Sequence changes in a nanobody against a Chloroflexota DUF448 domain

The target was a DUF448 domain-containing protein from Chloroflexota.

Target sequence: MVNQQQTHQKHIPERSCVVCRTKAPKRSLTRLVVIDGELHIDPSGKMKGRGAYLCQNDGCWERAMKTNVLNHALKVTLTDDSRQRLSEAMPSS

Starting nanobody, numbered sequentially from its first residue: QVQLQESGGGLVQAGGSLRLSCAASGNILSIHSMGWYRQAPGKEREFVAAISRRGRAAYADSVKGRFTISRDNAKNTVYLQMNSLKPEDTAVYYCASETGRYWGQGTQVTVSS

Computed backbone of the complex, before any changes:
Amino acid sequence: MVNQQQTHQKHIPERSCVVCRTKAPKRSLTRLVVIDGELHIDPSGKMKGRGAYLCQNDGCWERAMKTNVLNHALKVTLTDDSRQRLSEAMPSS
Amino acid sequence: QVQLQESGGGLVQAGGSLRLSCAASGNILSIHSMGWYRQAPGKEREFVAAISRRGRAAYADSVKGRFTISRDNAKNTVYLQMNSLKPEDTAVYYCASETGRYWGQGTQVTVSS
């Protein structure tokens, strides 16, 4: 049986939220990236480096800031600057 | 109203230098980490440099050692010093908050070979 995924369909890139594991198109998620040992927000989606994704759920952002989930996913220790960047980007309401 | 306004772009020969300025209004710099991004014609916008509220800088590999981001809180301004410019650095340069919430209108940098 031939591989049916090679036909005429476009590949639509999806990613999982690092906290809740919900799959969504990556443009609907906020990309976090490590640059020089620090966590940064990647508004372009194109910054080079190890990345992780967060959905728009406020609970996921709170958990990411308060637990080690990002430390493990990004292989980094969050600094005060990293946590401040997360709080700047956190969805409101 | 809160705005970001870039200046300092222009035409420069390869090997030359430019300093870009980003004048902010309101409290943008006191609240936000800031960055510089660039977009060449027909290409996607890319990261150049970022600076935290406390002044810690980070750079794209392609500009490390040549570009320096800094901030002057008294003047409410972020700078990008660009040295050893290459034709590949030709782009519109944008100042922005790292969240992507606030963007300037951009300033053109053209590096001739």

Everything reported here about structure, contacts and binding was computed with a structural model rather than measured, and should be read as likely but unconfirmed prediction.

1. The first mutant combined two mutations in CDR3 of the starting design, Glu98 to Gln and Gly100 to Arg. Glu98 formed a salt bridge with the target's Arg85, packed against it, and hydrogen-bonded to the target's His40. Gly100 only came near Pro43, in a target loop. The double mutant was a far poorer predicted binder, and the starting design was kept. The model no longer placed it with confidence, so no new contacts can be described. Glutamine is neutral and cannot replace the salt bridge to Arg85, which may be part of the reason, but the two mutations were not separated.

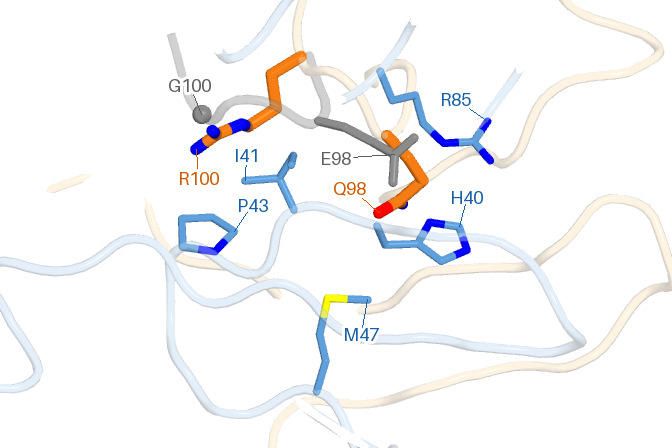
Close-up of Glu98 to Gln and Gly100 to Arg, with the old side chains in gray, the new ones in orange, and target residues His40, Ile41, Pro43, Met47 and Arg85 in blue. Dashes in these pictures mark polar contacts in a single prediction; some don't hold up in repeat predictions, and the text doesn't count them.

2. The next mutant changed two neighbors in CDR1, Ser30 to Arg and Ile31 to Leu. Ser30 had no lasting contact with the target, and Ile31 lay at the edge of the interface, close to Glu88 on a target helix. Together the mutations were predicted to improve binding, and both were carried forward. The contacts hardly changed: Arg30 still had no steady partner, and Leu31 stayed near Glu88 without packing closely. The contacts therefore do not explain the gain, nor do they show which mutation was responsible.

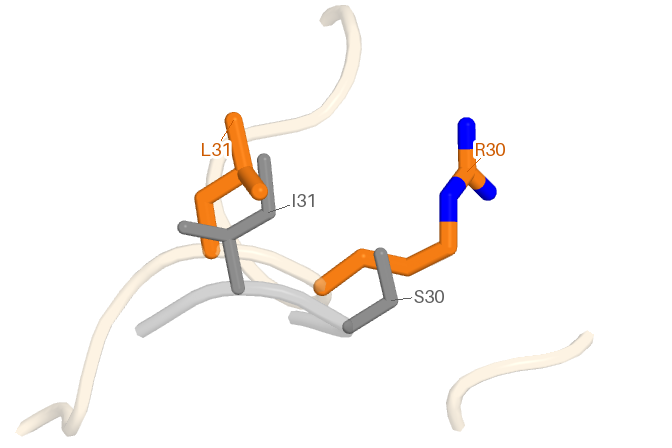
Close-up of Ser30 to Arg and Ile31 to Leu, with no target residue close enough to be drawn.

3. Two CDR2 mutations followed, Ser52 to Asp and Tyr59 to Trp. In the best design so far, Ser52 hydrogen-bonded to and packed against Asp81, on a target helix, while Tyr59 sat loosely beside Ile35 and Asp36. By the model, this mutant was much less likely to bind, and neither mutation was kept. No reliable placement on the target remained. Aspartate at position 52 would set a negative charge against the negative Asp81, a probable source of repulsion, although the tryptophan may also have contributed.

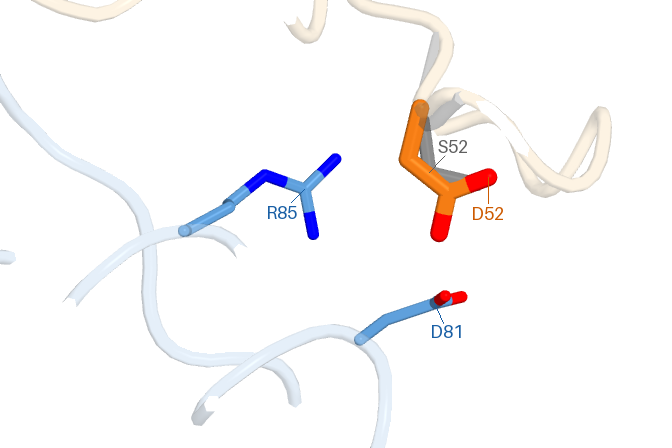
Close-up of Ser52 to Asp, with the mutant laid onto the earlier design's pose and target residues Asp81 and Arg85 drawn.

4. This mutant paired Ser33 to Tyr in CDR1 with Arg54 to Ala in CDR2. Ser33 hydrogen-bonded to the target's Glu88 through both its backbone and its side chain, and Arg54 held a salt bridge with Asp80. The pair was expected to hurt binding severely, so the best design so far was unchanged. The model gave no dependable pose. Alanine has no charge with which to hold Asp80, which may have mattered, but the much larger side chain at position 33 cannot be ruled out as the cause.

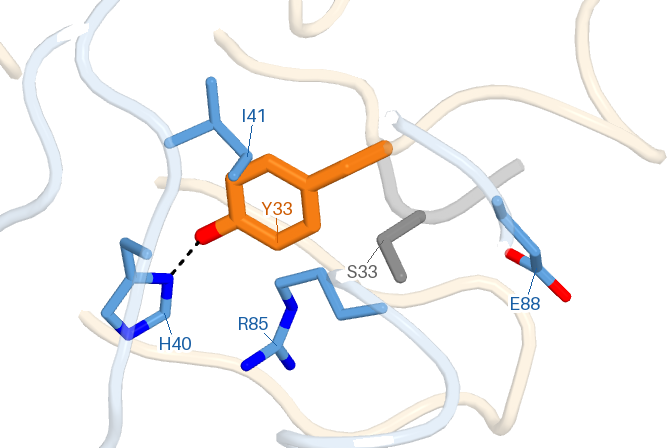
Close-up of Ser33 to Tyr, with target residues His40, Ile41, Arg85 and Glu88 drawn.

5. Two adjacent CDR3 residues were then replaced by serine, Glu98 to Ser and Thr99 to Ser. Glu98 bridged to Arg85, hydrogen-bonded to His40 and packed against both, while Thr99 packed on Glu88 and Ala89 of the target helix. The modelled interaction became far weaker, and the mutant was set aside. Its position on the target could not be predicted with confidence. Serine is short and uncharged, so the loss of the charge pair with Arg85 is a plausible contributor; the effect of trimming Thr99 remains unresolved.

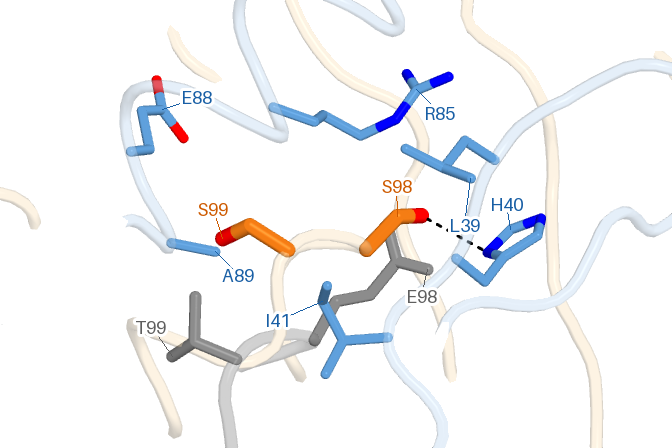
Close-up of Glu98 to Ser and Thr99 to Ser, with target residues Leu39, His40, Ile41, Arg85, Glu88 and Ala89 drawn.

6. The following mutant carried Arg54 to Phe and Ala58 to Thr, both in CDR2. Arg54 made its salt bridge with Asp80, and Ala58 lay near Ile35, Asp36 and His40 without packing firmly. Predicted binding was essentially unchanged, and the best design so far stayed in place without these mutations. The binder, however, settled into a different pose, in which Phe54 packed against Asp36 and Thr58 against Lys46 and Met47. The new packing may have made up for the lost charge pair, but with the whole pose altered, neither mutation can be judged alone.

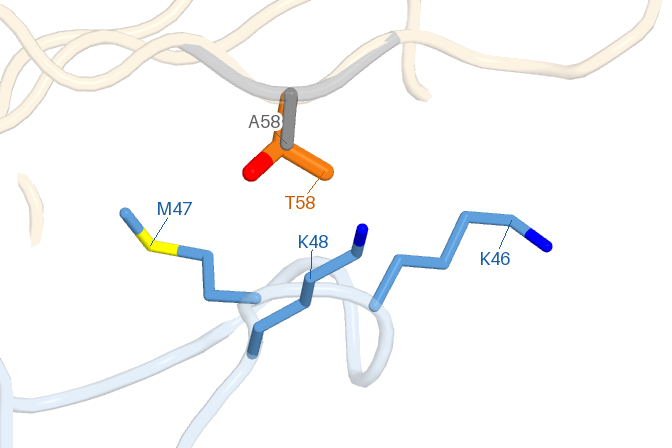
Close-up of Ala58 to Thr, with the old binder laid onto the new pose and target residues Lys46, Met47 and Lys48 drawn.

7. Here Ser33 to Gly in CDR1 was combined with Gly100 to Tyr in CDR3. Ser33 supplied the two hydrogen bonds to Glu88, and Gly100 approached Pro43 only loosely. The mutant was predicted to impair binding greatly, and it was not adopted. No trustworthy arrangement of the complex emerged. Glycine has no side chain and so cannot keep the side-chain hydrogen bond to Glu88, one likely loss, though the bulky tyrosine at position 100 may have been equally disruptive.

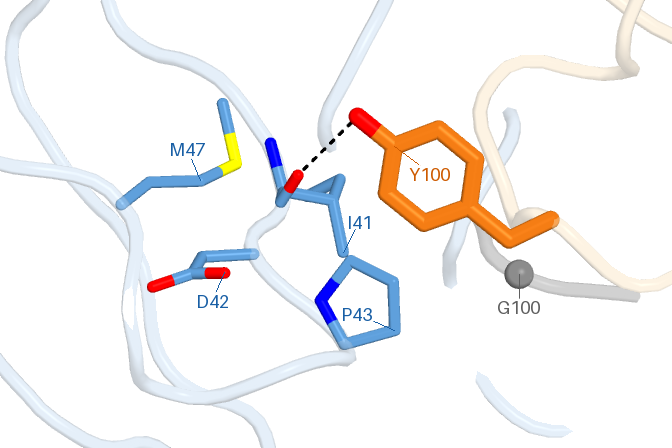
Close-up of Gly100 to Tyr, with target residues Ile41, Asp42, Pro43 and Met47 drawn.

8. A single mutation in CDR1 came next, His32 to Asn. His32 sat close to the target's Glu88 but made only slight contact with it. This mutant was a much poorer predicted binder than the best design so far, which was retained. The model lost its confident placement of the nanobody, and here the effect belongs to one mutation. Asparagine is polar but lacks an aromatic ring, so the ring of histidine may have been worth more than its sparse contacts suggested.

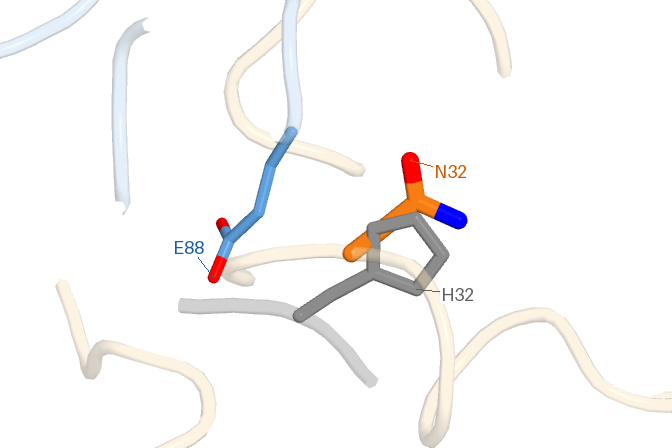
Close-up of His32 to Asn, with target residue Glu88 drawn.

9. Gly100 to Ala, in CDR3, was also tested alone. The glycine merely came close to Pro43 of the target. Even this small mutation was expected to hurt binding badly, and Gly100 was kept. No confident pose was available to show where Ala100 would lie. Glycine is the smallest and most flexible residue, so the loop may need that freedom or lack room for a side chain; the slight contact with Pro43 does not by itself account for so large an effect.

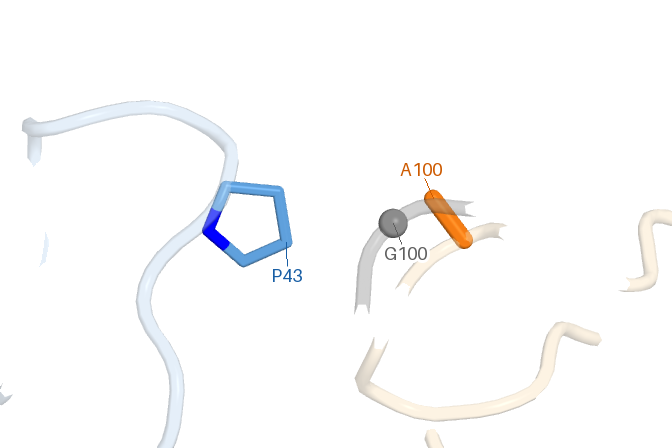
Close-up of Gly100 to Ala, with target residue Pro43 drawn.

10. The next pair was Ile51 to Thr in CDR2 and Ser97 to Gly in CDR3. Ile51 was only marginally in contact with the target's Arg85, and Ser97 had no steady target contact. By the model, the double mutant was far less likely to bind, and both original residues stayed. Its pose was too uncertain to interpret. So little contact was at stake that the interface does not explain the result. The mutations may have acted within the nanobody itself, but this was not tested.

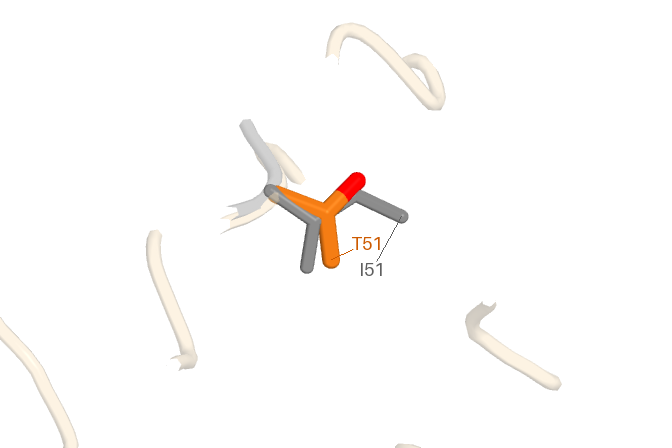
Close-up of Ile51 to Thr, with the mutant laid onto the earlier design's pose and no target residue close enough to be drawn.

11. Two further CDR2 mutations were joined, Arg56 to Ser and Tyr59 to Asn. Arg56 packed against the target's Glu38 and formed a salt bridge with it, and Tyr59 lay near Ile35 and Asp36. The modelled interaction became stronger, and both mutations entered the best design so far. Ser56 no longer reached Glu38 and was only close to Asp81 and Arg85, while Asn59 stayed beside Ile35 and Asp36. The gain came despite the loss of a charge pair, and the listed contacts do not explain it or assign it to either mutation.

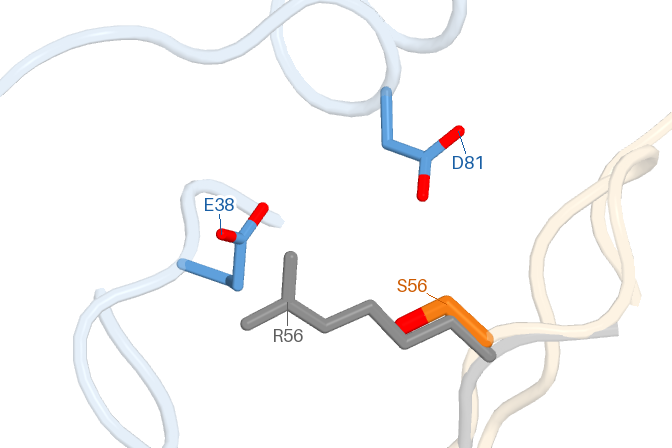
Close-up of Arg56 to Ser, with target residues Glu38 and Asp81 drawn.

12. Leu31 to Val in CDR1 was then combined with Arg54 to Ala in CDR2. Leu31, introduced earlier, skirted Glu88, and Arg54 bridged to Asp80. Predicted binding fell sharply, leaving the best design so far as it was. The model could not position the mutant reliably. The neutral alanine gives up the attraction to Asp80, which is a reasonable partial explanation, but the part played by the shorter valine is unknown.

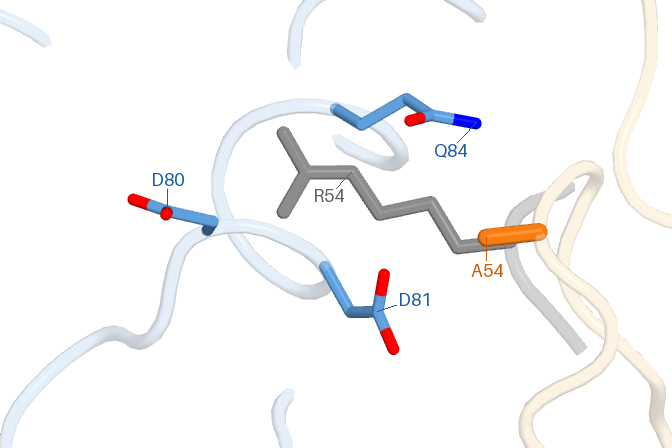
Close-up of Arg54 to Ala, with target residues Asp80, Asp81 and Gln84 drawn.

13. In this mutant, Ser33 to Gly in CDR1 accompanied Thr99 to Arg in CDR3. Ser33 hydrogen-bonded to Glu88 through backbone and side chain, and Thr99 packed against Glu88 and Ala89. The combination was a far poorer predicted binder and was rejected. There was no reliable pose from which to read new contacts. Arginine's positive charge might have been expected to suit the negative Glu88, yet it did not rescue the mutant; its much greater size is one possible reason, with the loss of the Ser33 side chain another suspect.

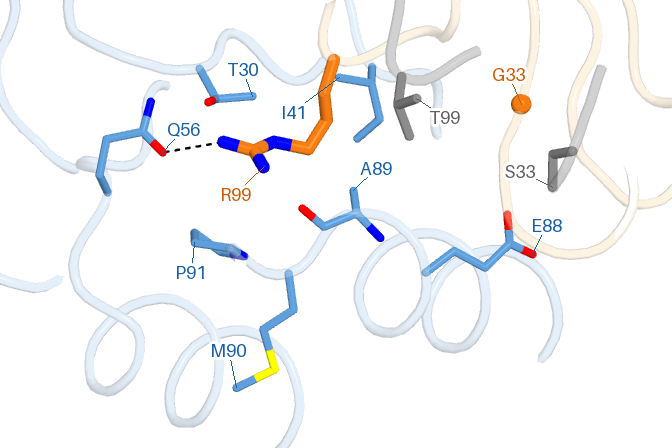
Close-up of Thr99 to Arg and Ser33 to Gly, with target residues Thr30, Ile41, Gln56, Glu88, Ala89, Met90 and Pro91 drawn.

14. Glu98 to Val was made on its own in CDR3. Glu98 held the salt bridge with Arg85, packed on it, and hydrogen-bonded to His40. The mutation was predicted to impair binding severely, so Glu98 remained. No confident placement survived. Valine can neither pair with a positive charge nor form a side-chain hydrogen bond, and because nothing else was changed, the loss can be assigned to this position.

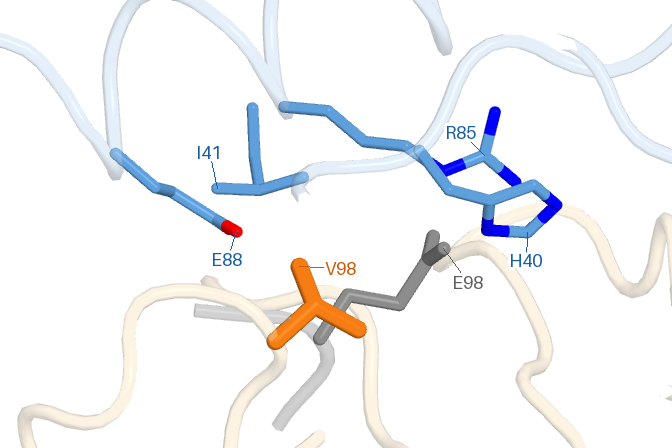
Close-up of Glu98 to Val, with target residues His40, Ile41, Arg85 and Glu88 drawn.

15. Asn59 to Pro in CDR2 was paired with Thr99 to Ile in CDR3. Asn59, one of the mutations carried forward, lay near Ile35 and Asp36, and Thr99 packed on Glu88 and Ala89. The model rated this mutant much less likely to bind, and neither mutation was kept. Its placement on the target was not dependable. Proline is rigid and may have disturbed the local backbone, but the greasier isoleucine beside charged Glu88 could also have contributed.

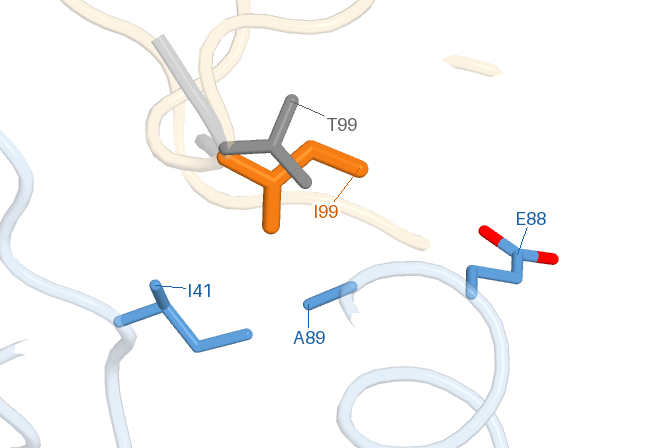
Close-up of Thr99 to Ile, with target residues Ile41, Glu88 and Ala89 drawn.

16. This mutant joined Ser33 to Arg in CDR1 with Glu98 to Ser in CDR3. Ser33 made its paired hydrogen bonds to Glu88, while Glu98 contacted Arg85 and His40. The two mutations together were expected to weaken binding drastically, and the best design so far was retained. The model offered no confident pose. Serine at position 98 leaves Arg85 without its negative partner, a likely contributor; any attraction between Arg33 and Glu88 was evidently not enough to compensate.

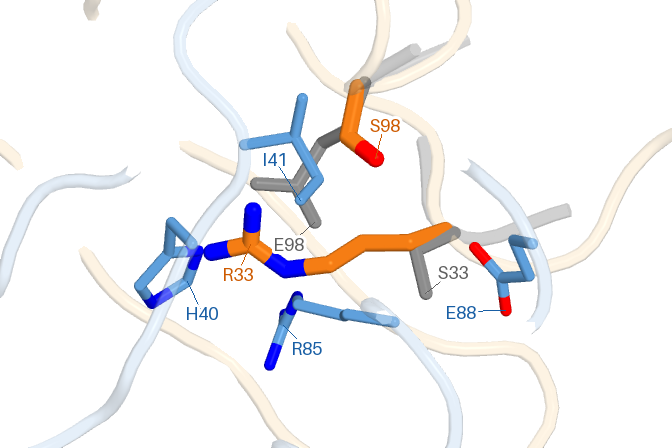
Close-up of Glu98 to Ser and Ser33 to Arg, with the mutant laid onto the earlier design's pose and target residues His40, Ile41, Arg85 and Glu88 drawn.

17. Two CDR2 mutations were combined, Ile51 to Lys and Arg54 to Thr. Ile51 was at the margin of contact with Arg85, and Arg54 formed the salt bridge with Asp80. The result was a very much poorer predicted binder, and both mutations were dropped. Its binding position was left unresolved. Charge offers a possible reason, since lysine brings a positive group toward the positive Arg85 while threonine removes the one facing Asp80, but the two effects cannot be told apart.

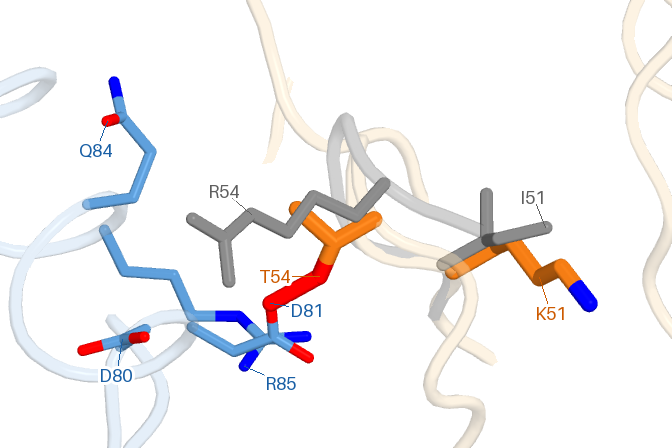
Close-up of Arg54 to Thr and Ile51 to Lys, with target residues Asp80, Asp81, Gln84 and Arg85 drawn.

18. Position 32 in CDR1 was revisited with His32 to Tyr alone. The histidine lay close to Glu88 with only slight contact. This mutant was a better predicted binder, and Tyr32 was carried forward. The new side chain packed against Glu88, where histidine had only approached it. Tyrosine keeps an aromatic ring and is larger, which probably accounts for the fuller contact.

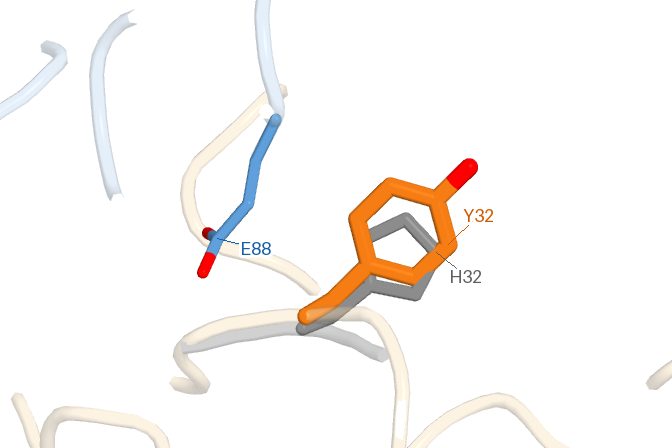
Close-up of His32 to Tyr, with target residue Glu88 drawn.

The best design overall was this last mutant, which combined Ser30 to Arg, Ile31 to Leu, His32 to Tyr, Arg56 to Ser and Tyr59 to Asn. It was a far better predicted binder than the starting nanobody, and its modelled pose was confident.

Final nanobody sequence: QVQLQESGGGLVQAGGSLRLSCAASGNILRLYSMGWYRQAPGKEREFVAAISRRGSAANADSVKGRFTISRDNAKNTVYLQMNSLKPEDTAVYYCASETGRYWGQGTQVTVSS

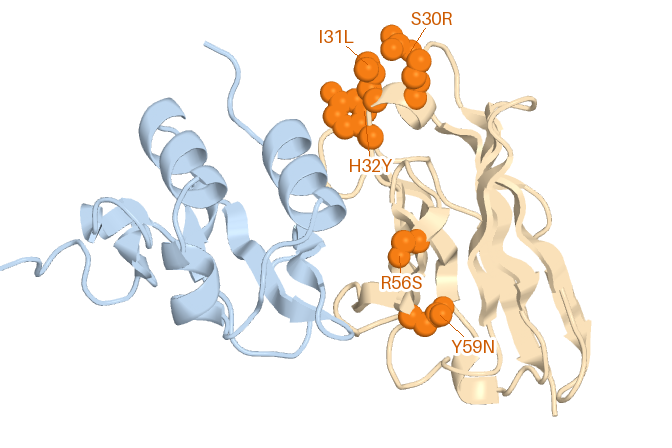
The whole final complex, with the target in pale blue, the binder in pale orange, and the side chains that differ from the start as orange spheres.

What the predictions favored for this target was a binder that matched the charges of its helix and filled in around them. The clearest requirement was Glu98, facing Arg85 and His40: valine alone was very damaging, and the glutamine and serine mutants, though combined with other changes, agreed. Gly100 also appeared to be needed, since even alanine alone was costly; side chains there are best avoided. At position 32, facing Glu88, an aromatic residue was favored, with tyrosine better than histidine and asparagine much worse.

Other positions call for more caution. Ser33, with its hydrogen bonds to Glu88, and Thr99, packed on Glu88 and Ala89, failed in every replacement tried, but never alone. A small polar residue is the safer choice at both. The same holds for Ser52 beside Asp81, where a negative charge is best avoided. Arg54 suited Asp80, and its neutral replacements mostly accompanied large losses, yet phenylalanine with Thr58 was tolerated in a different pose. Ile51 is better left alone, although its few contacts do not say why.

Not every salt bridge was worth keeping: Arg56 gave up its bridge to Glu38 in a mutant that improved, together with Asn59. In the framework, Glu44 paired with Lys46, Lys64 with Asp36, Phe47 packed on Ile35 and Met47, and Tyr37 and Trp103 packed on Pro43. These residues were never varied, so keeping them is a cautious reading of the modelled contacts, not a tested lesson.